The target is an ATP-cone domain-containing protein from the Microgenomates group, possibly just one domain of it. The site considered here is a mostly helical surface.

Target sequence: MEIQVRKRDGNLEPWSYDKLVAAIGKAGIPVQEAEEIASSVQSWAQQSAVDGNIDSTQIRDKVIEALKSQFPSESRNFETYKKE

Starting nanobody: DVQLVESGGGLVQPGGSLRLSCAASGFTSSSDPMGWFRQAPGKEREFIGAINWRFGITYYADSEQGRFTISRDNSKNTLYLQMNSLRPEDTAVYYCAKQKSISKTPMSVNGYAYWGQGTLVTVSS

The predicted pose of the binder on its target:
Amino acid sequence: MEIQVRKRDGNLEPWSYDKLVAAIGKAGIPVQEAEEIASSVQSWAQQSAVDGNIDSTQIRDKVIEALKSQFPSESRNFETYKKE
Amino acid sequence: DVQLVESGGGLVQPGGSLRLSCAASGFTSSSDPMGWFRQAPGKEREFIGAINWRFGITYYADSEQGRFTISRDNSKNTLYLQMNSLRPEDTAVYYCAKQKSISKTPMSVNGYAYWGQGTLVTVSS
């Protein structure tokens, strides 16, 4: 994986599938669904990165959109959680 | 059994638009991702884009540069590809495809287990 994540403070860190799964799970999403979401977001991120960079806010928003239909309470939990 | 049927192909002038449809039937699970591929004469089948059906996450190959949009209609079990600003190089047979489970290679033909017969799009003045 060659994607870098631009954090809100401007720092770059490498893309981490496992970190994304953990962040989704902390919102109350079962691990299997968290892995499915993370896998699809990773595919989206690979195609959406500009010069190999993607903003952490873009990742967060994509996850929120994915959660709204089936996990609305957990979507709100994810929105308020400040770790990603 | 399991069927994917594309429709909406045809002849269109450069700069024009088309919407392709893919009707899916016979599937016991509607959650597996679906995608669009195309094959121009003399070329290999090329990934266009896909959607995670369950969560609605879309992703696209860079080659279309924002001209194509994938959407779905759950009530009709139908996948769509809206193509805008068409160019002669978009001439190809367009295929709908579906993964059997969540693929580790979702942008490759090897990631898809089910395929439609294709619909021809010709972009010519």

Residues are numbered sequentially along each chain, not by an antibody scheme. All structures here are modelled, so every effect on binding is a prediction rather than a measurement. Each trial alters the baseline, the best binder so far.

## Trial 1

What do N52->V in the binder's CDR2 loop and P106->S in its CDR3 do?

Result: The pair is predicted to be deleterious. Neither the starting design nor this variant docks reliably, so contacts cannot say why.

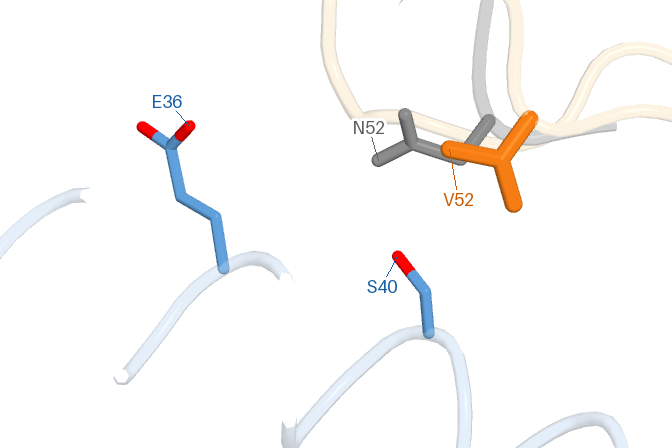
N52->V, with the old side chain gray, the new one orange, and target E36 and S40 blue. Throughout, dashed lines are the polar contacts of just the one model drawn; the text counts only contacts that most of the models share.

## Trial 2

How does CDR2 respond to the more polar F55->T and I57->Q?

Result: Predicted affinity is lower. Two hydrophobic side chains are gone, and the binder's placement remains uncertain.

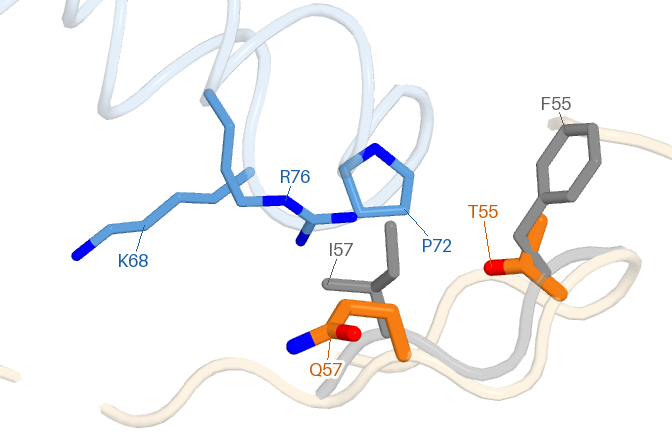
F55->T and I57->Q near target K68, P72 and R76, with the old binder overlaid on the new pose.

## Trial 3

What about the aliphatic pair R54->L and F55->V in CDR2?

Result: The modelled interaction gets weaker. Giving up a charge and an aromatic ring yields no dependable interface to interpret.

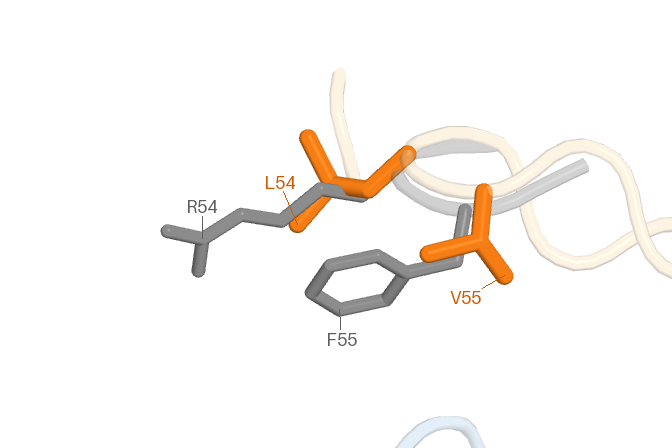
R54->L and F55->V, with the old binder overlaid on the new pose.

## Trial 4

What happens with Q99->L and N110->D in CDR3?

Result: These substitutions are predicted to be harmful. With two amides exchanged for a hydrocarbon and an acid, the binder still has no settled position.

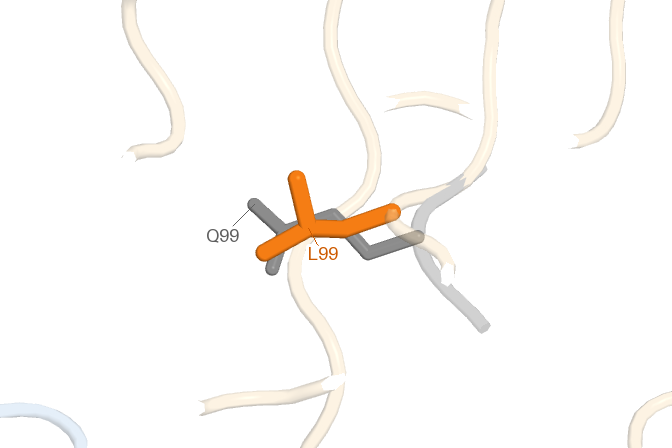
Q99->L, with the old binder overlaid on the new pose.

## Trial 5

How do the smaller side chains of N52->S, F55->L and I57->T fare in CDR2?

Result: Predicted affinity falls. The docking is too uncertain to suggest a cause.

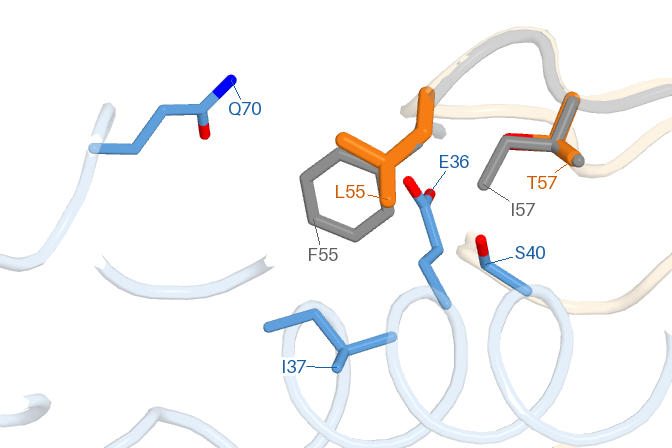
F55->L and I57->T near target E36, I37, S40 and Q70, with the old binder overlaid on the new pose.

## Trial 6

What follows from T58->A in CDR2 and I102->V in CDR3?

Result: This trimming is predicted to be deleterious, again without a trustworthy pose. The starting design remains the baseline.

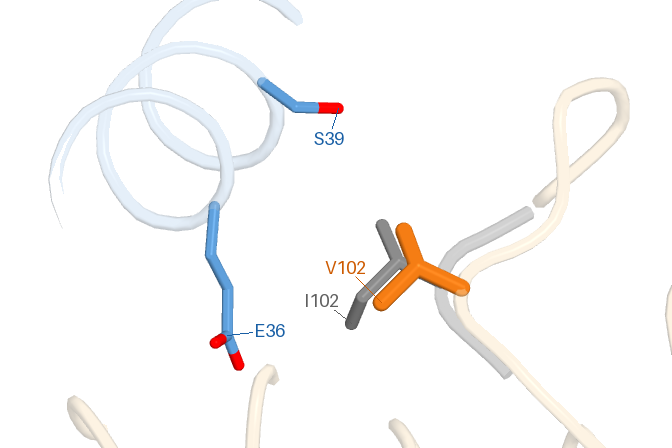
I102->V beside target E36 and S39.

## Trial 7

What if all three loops change, through P33->D, F55->W and A113->L?

Result: The modelled interaction gets much stronger, and this becomes the baseline. The binder now docks convincingly. Its W55 lies against target E33, E36, I37, A66, Q70 and F71, and hydrogen-bonds to E36. Tryptophan offers a broader ring than phenylalanine and an NH donor, which plausibly suits this hydrophobic patch edged with acids.

Binder D33 only grazes target S43, and L113 makes no lasting contact. W55 looks like the main contributor, but the trial does not isolate it.

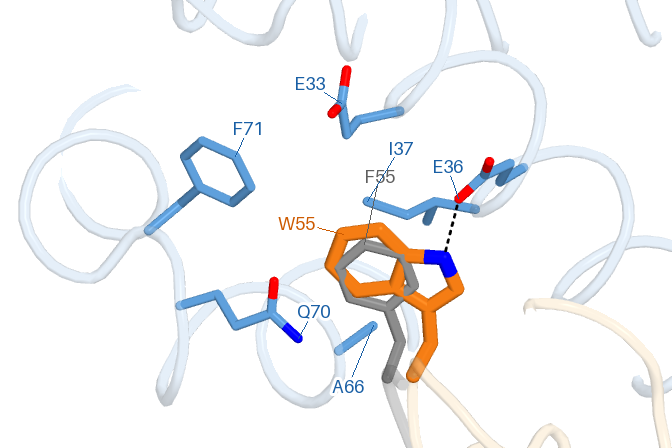
F55->W among target E33, E36, I37, A66, Q70 and F71.

## Trial 8

What is the effect of S31->G in CDR1 with R54->E in CDR2?

Result: Predicted affinity is far lower, and the defined pose disappears. In the baseline, binder S31 rests on target E36, while R54 forms salt bridges with target E33 and E36 and a hydrogen bond to Q70. Those acids would probably repel a glutamate, and glycine may also loosen CDR1.

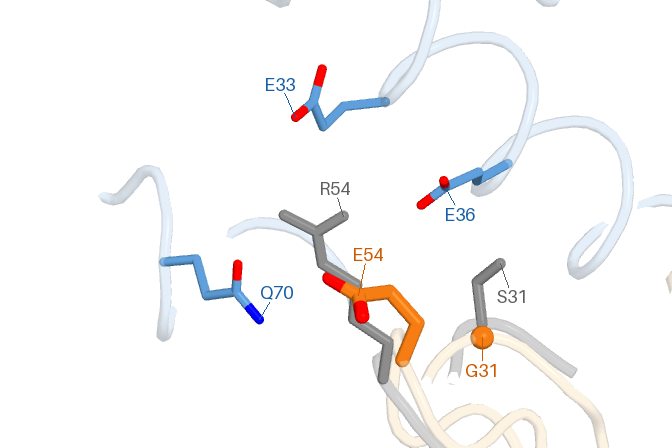
R54->E and S31->G near target E33, E36 and Q70, with the variant overlaid on the earlier pose.

## Trial 9

How do S31->N, W55->F and S101->Y act together?

Result: They are predicted to be very harmful, and docking becomes unreliable. Binder S101 has no stable contact to lose, so suspicion falls on replacing S31 and W55, which both meet target E36, though the bulky tyrosine could also interfere.

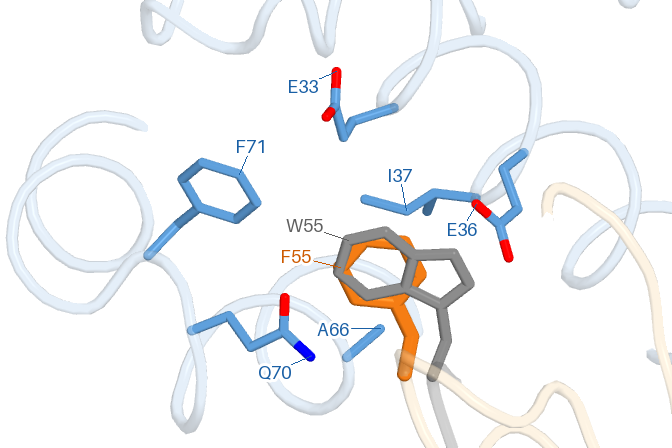
W55->F with target E33, E36, I37, A66, Q70 and F71.

## Trial 10

What do the larger side chains of S31->R and D33->Y do in CDR1?

Result: The modelled interaction gets much weaker, with no clear pose. The baseline's small residues sit against target E36 and at the edge of S43, so there may be too little room, even for an arginine near an acid.

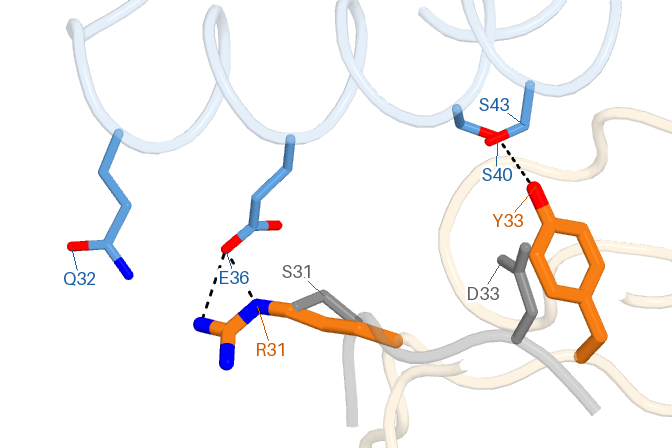
S31->R and D33->Y near target Q32, E36, S40 and S43.

## Trial 11

Where do S31->T and P106->L lead?

Result: The combination is predicted to be deleterious. Binder T31 still meets target E36, and L106 still meets S43. Elsewhere, binder Y60 and D62 lose their hydrogen bonds to target Q47, suggesting a shift in how the binder sits.

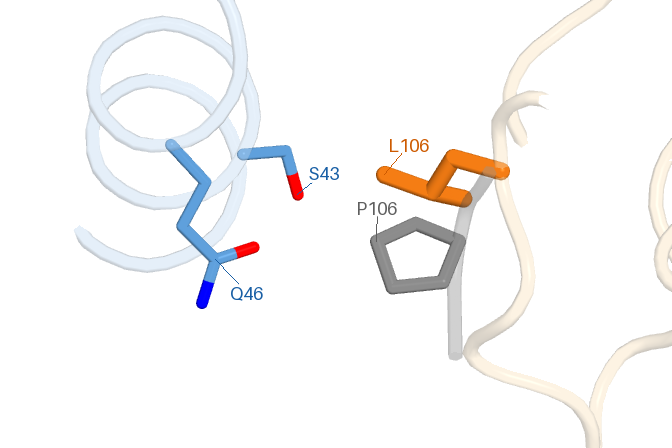
P106->L beside target S43 and Q46.

## Trial 12

How does CDR2 take W55->Y and T58->V?

Result: Predicted affinity is lower. Tyrosine keeps the hydrogen bond to target E36 and the packing against E36, I37 and A66, but misses E33, Q70 and F71, so a donor alone seems insufficient. Binder position 58 skims target W44 either way. Other losses include the salt bridge from binder R54 to target E33.

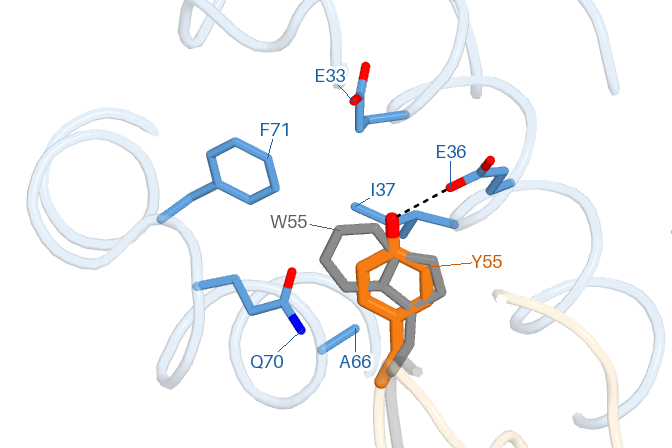
W55->Y with target E33, E36, I37, A66, Q70 and F71.

## Trial 13

What comes of adding opposite charges to CDR3 with Q99->R and G111->E?

Result: The pair is predicted to be beneficial and joins the baseline. Neither original residue holds a target contact. Now R99 brushes target S43, and E111 still holds none. Binder I57 and Y60 actually lose contacts, so the interface does not readily explain the gain.

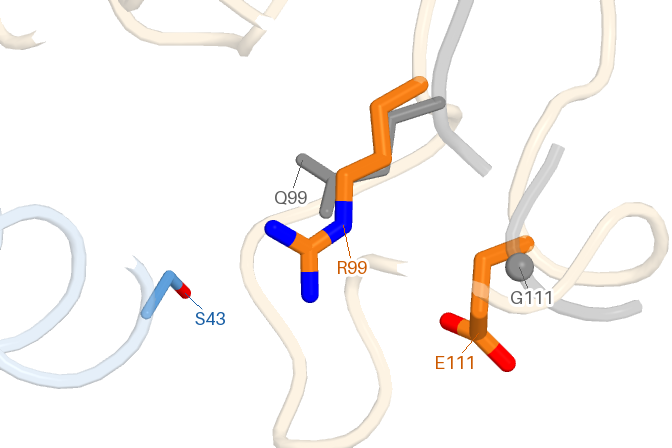
Q99->R and G111->E, with target S43.

## Trial 14

What happens when W55->F accompanies K104->G in CDR3?

Result: Predicted affinity drops sharply. Phenylalanine occupies the same patch but lacks tryptophan's hydrogen bond to target E36 and its contact with Q70. Binder N52 picks up a bond to E36, while Y59 and I102 lose some packing. Binder K104 has no persistent contact in this baseline, which points toward the ring change, although glycine could unsettle CDR3.

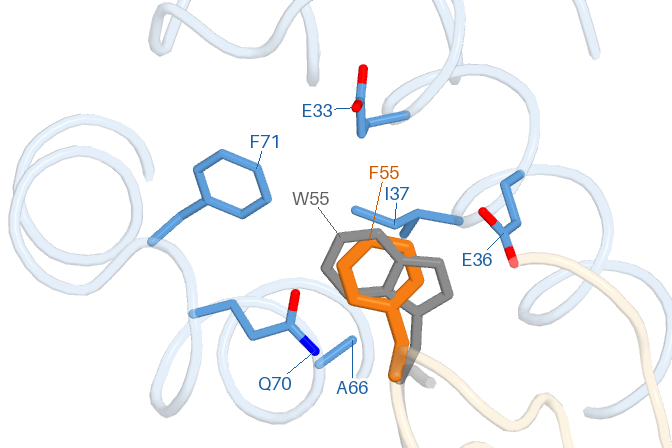
W55->F amid target E33, E36, I37, A66, Q70 and F71.

## Trial 15

How does a more acidic CDR3 fare, with I102->L, S103->D and M107->E?

Result: The set is predicted to be neutral and is not kept. Binder position 102 trades packing against target E36 and S39 for glancing contacts, 103 loses its slight touch on S39, and 107 stays marginal at Q47. Binder I57 regains contact with target V41 and W44, perhaps compensating.

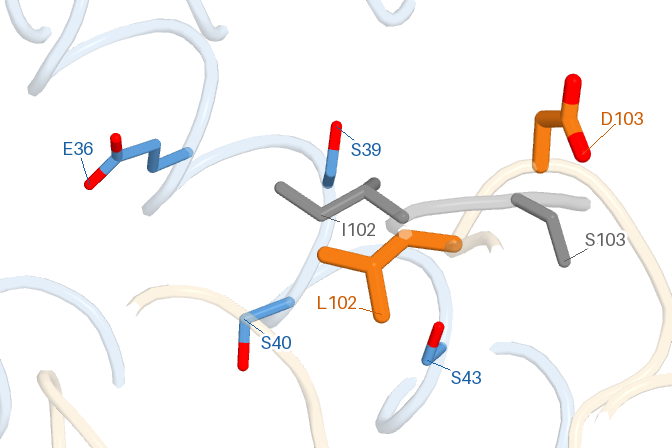
I102->L and S103->D near target E36, S39, S40 and S43.

## Trial 16

What do G56->N in CDR2 and I102->T in CDR3 bring?

Result: They are predicted to be helpful, and both carry forward. Binder T102 lies against target E35 and E36, whereas isoleucine meets E36 and S39. A smaller, polar side chain may suit this acidic stretch. Position 56 makes no sustained contact before or after, but could influence loop shape.

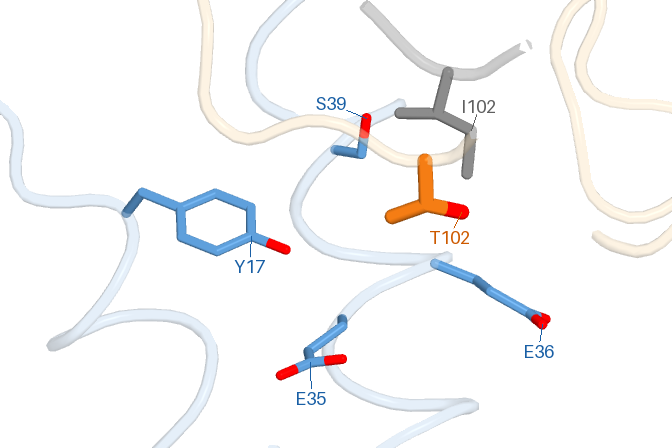
I102->T near target Y17, E35, E36 and S39.

## Trial 17

What is the outcome of R54->K, T105->K and M107->I?

Result: The modelled interaction gets far weaker. Binder K54 keeps a salt bridge to target E36 but loses the one to E33 and the hydrogen bonds to Q70, probably because lysine cannot span partners as arginine's forked tip does. Binder I107 loses methionine's packing against target S43 and its backbone bond to Q46. K105 gains contact with target Q46, but CDR1 loses hydrogen bonds to E36 and S40.

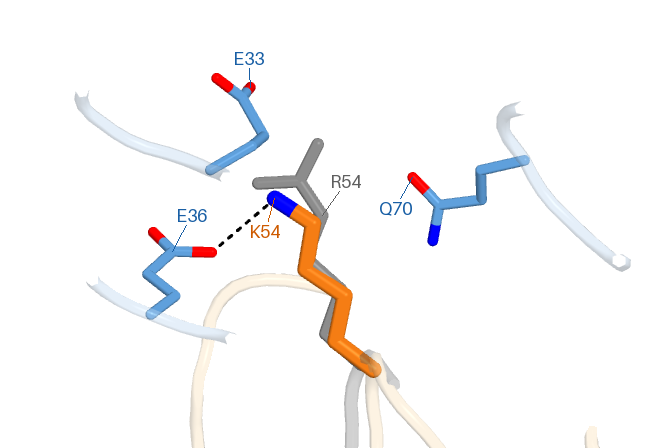
R54->K beside target E33, E36 and Q70.

## Trial 18

What if W55->F, R99->Q and T102->I restore three starting residues?

Result: The reversal is predicted to be strongly deleterious. Hydrogen bonds from binder W55 to target E36 and from R99 to target S43 vanish, as does the contact of T102 with target E35. CDR1 also loses hydrogen bonds. Binder N52 again engages target E36, apparently without making up the difference.

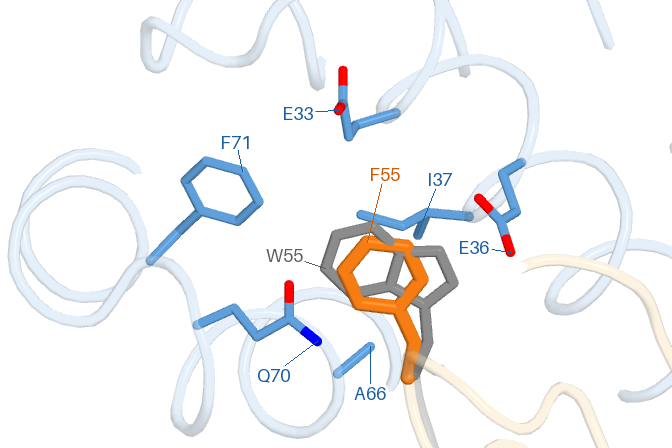
W55->F facing target E33, E36, I37, A66, Q70 and F71.

## Trial 19

How do D33->T, W55->Q and T102->N affect the binder?

Result: Predicted affinity is much lower, and no reliable pose remains. Glutamine can donate a hydrogen bond but lacks tryptophan's broad face. Disturbing the bond from binder D33 to target S40, or the packing of T102, may add to the cost.

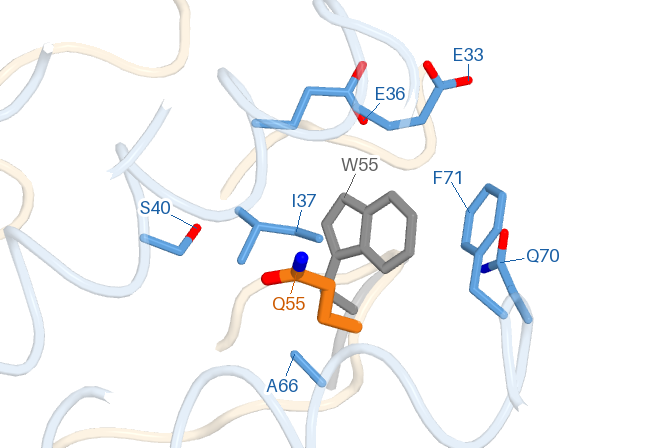
W55->Q near target E33, E36, I37, S40, A66, Q70 and F71, with the variant overlaid on the earlier pose.

## What the predictions favor

The best design comes from trial 16, with far higher predicted affinity than the start. It carries P33->D, F55->W, G56->N, Q99->R, I102->T, G111->E and A113->L.

Final sequence: DVQLVESGGGLVQPGGSLRLSCAASGFTSSSDDMGWFRQAPGKEREFIGAINWRWNITYYADSEQGRFTISRDNSKNTLYLQMNSLRPEDTAVYYCAKRKSTSKTPMSVNEYLYWGQGTLVTVSS

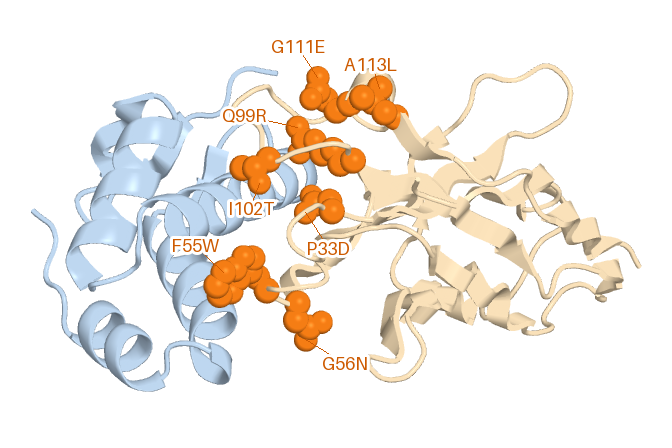
The final complex, with the target pale blue, the binder pale orange and the substituted side chains as orange spheres.

The predictions favor a CDR2 anchor: tryptophan at 55, covering target I37, A66 and F71 while bonding to E36, and arginine at 54, bridging target E33 and E36. Hydrophobic I57 and aromatic Y59 extend the binder's packing along the helix.

Compact polar residues surround this anchor, with binder S31 and T102 at target E36, and binder D33 and N52 bonding to target S40. Longer CDR3 side chains complete the final interface: R99 and M107 reach target S43, and K104 pairs with target D18.

The models argue against smaller residues at binder position 55, replacing R54, and adding bulk at 31 and 33. Because the substitutions come in groups, each of these preferences remains an inference.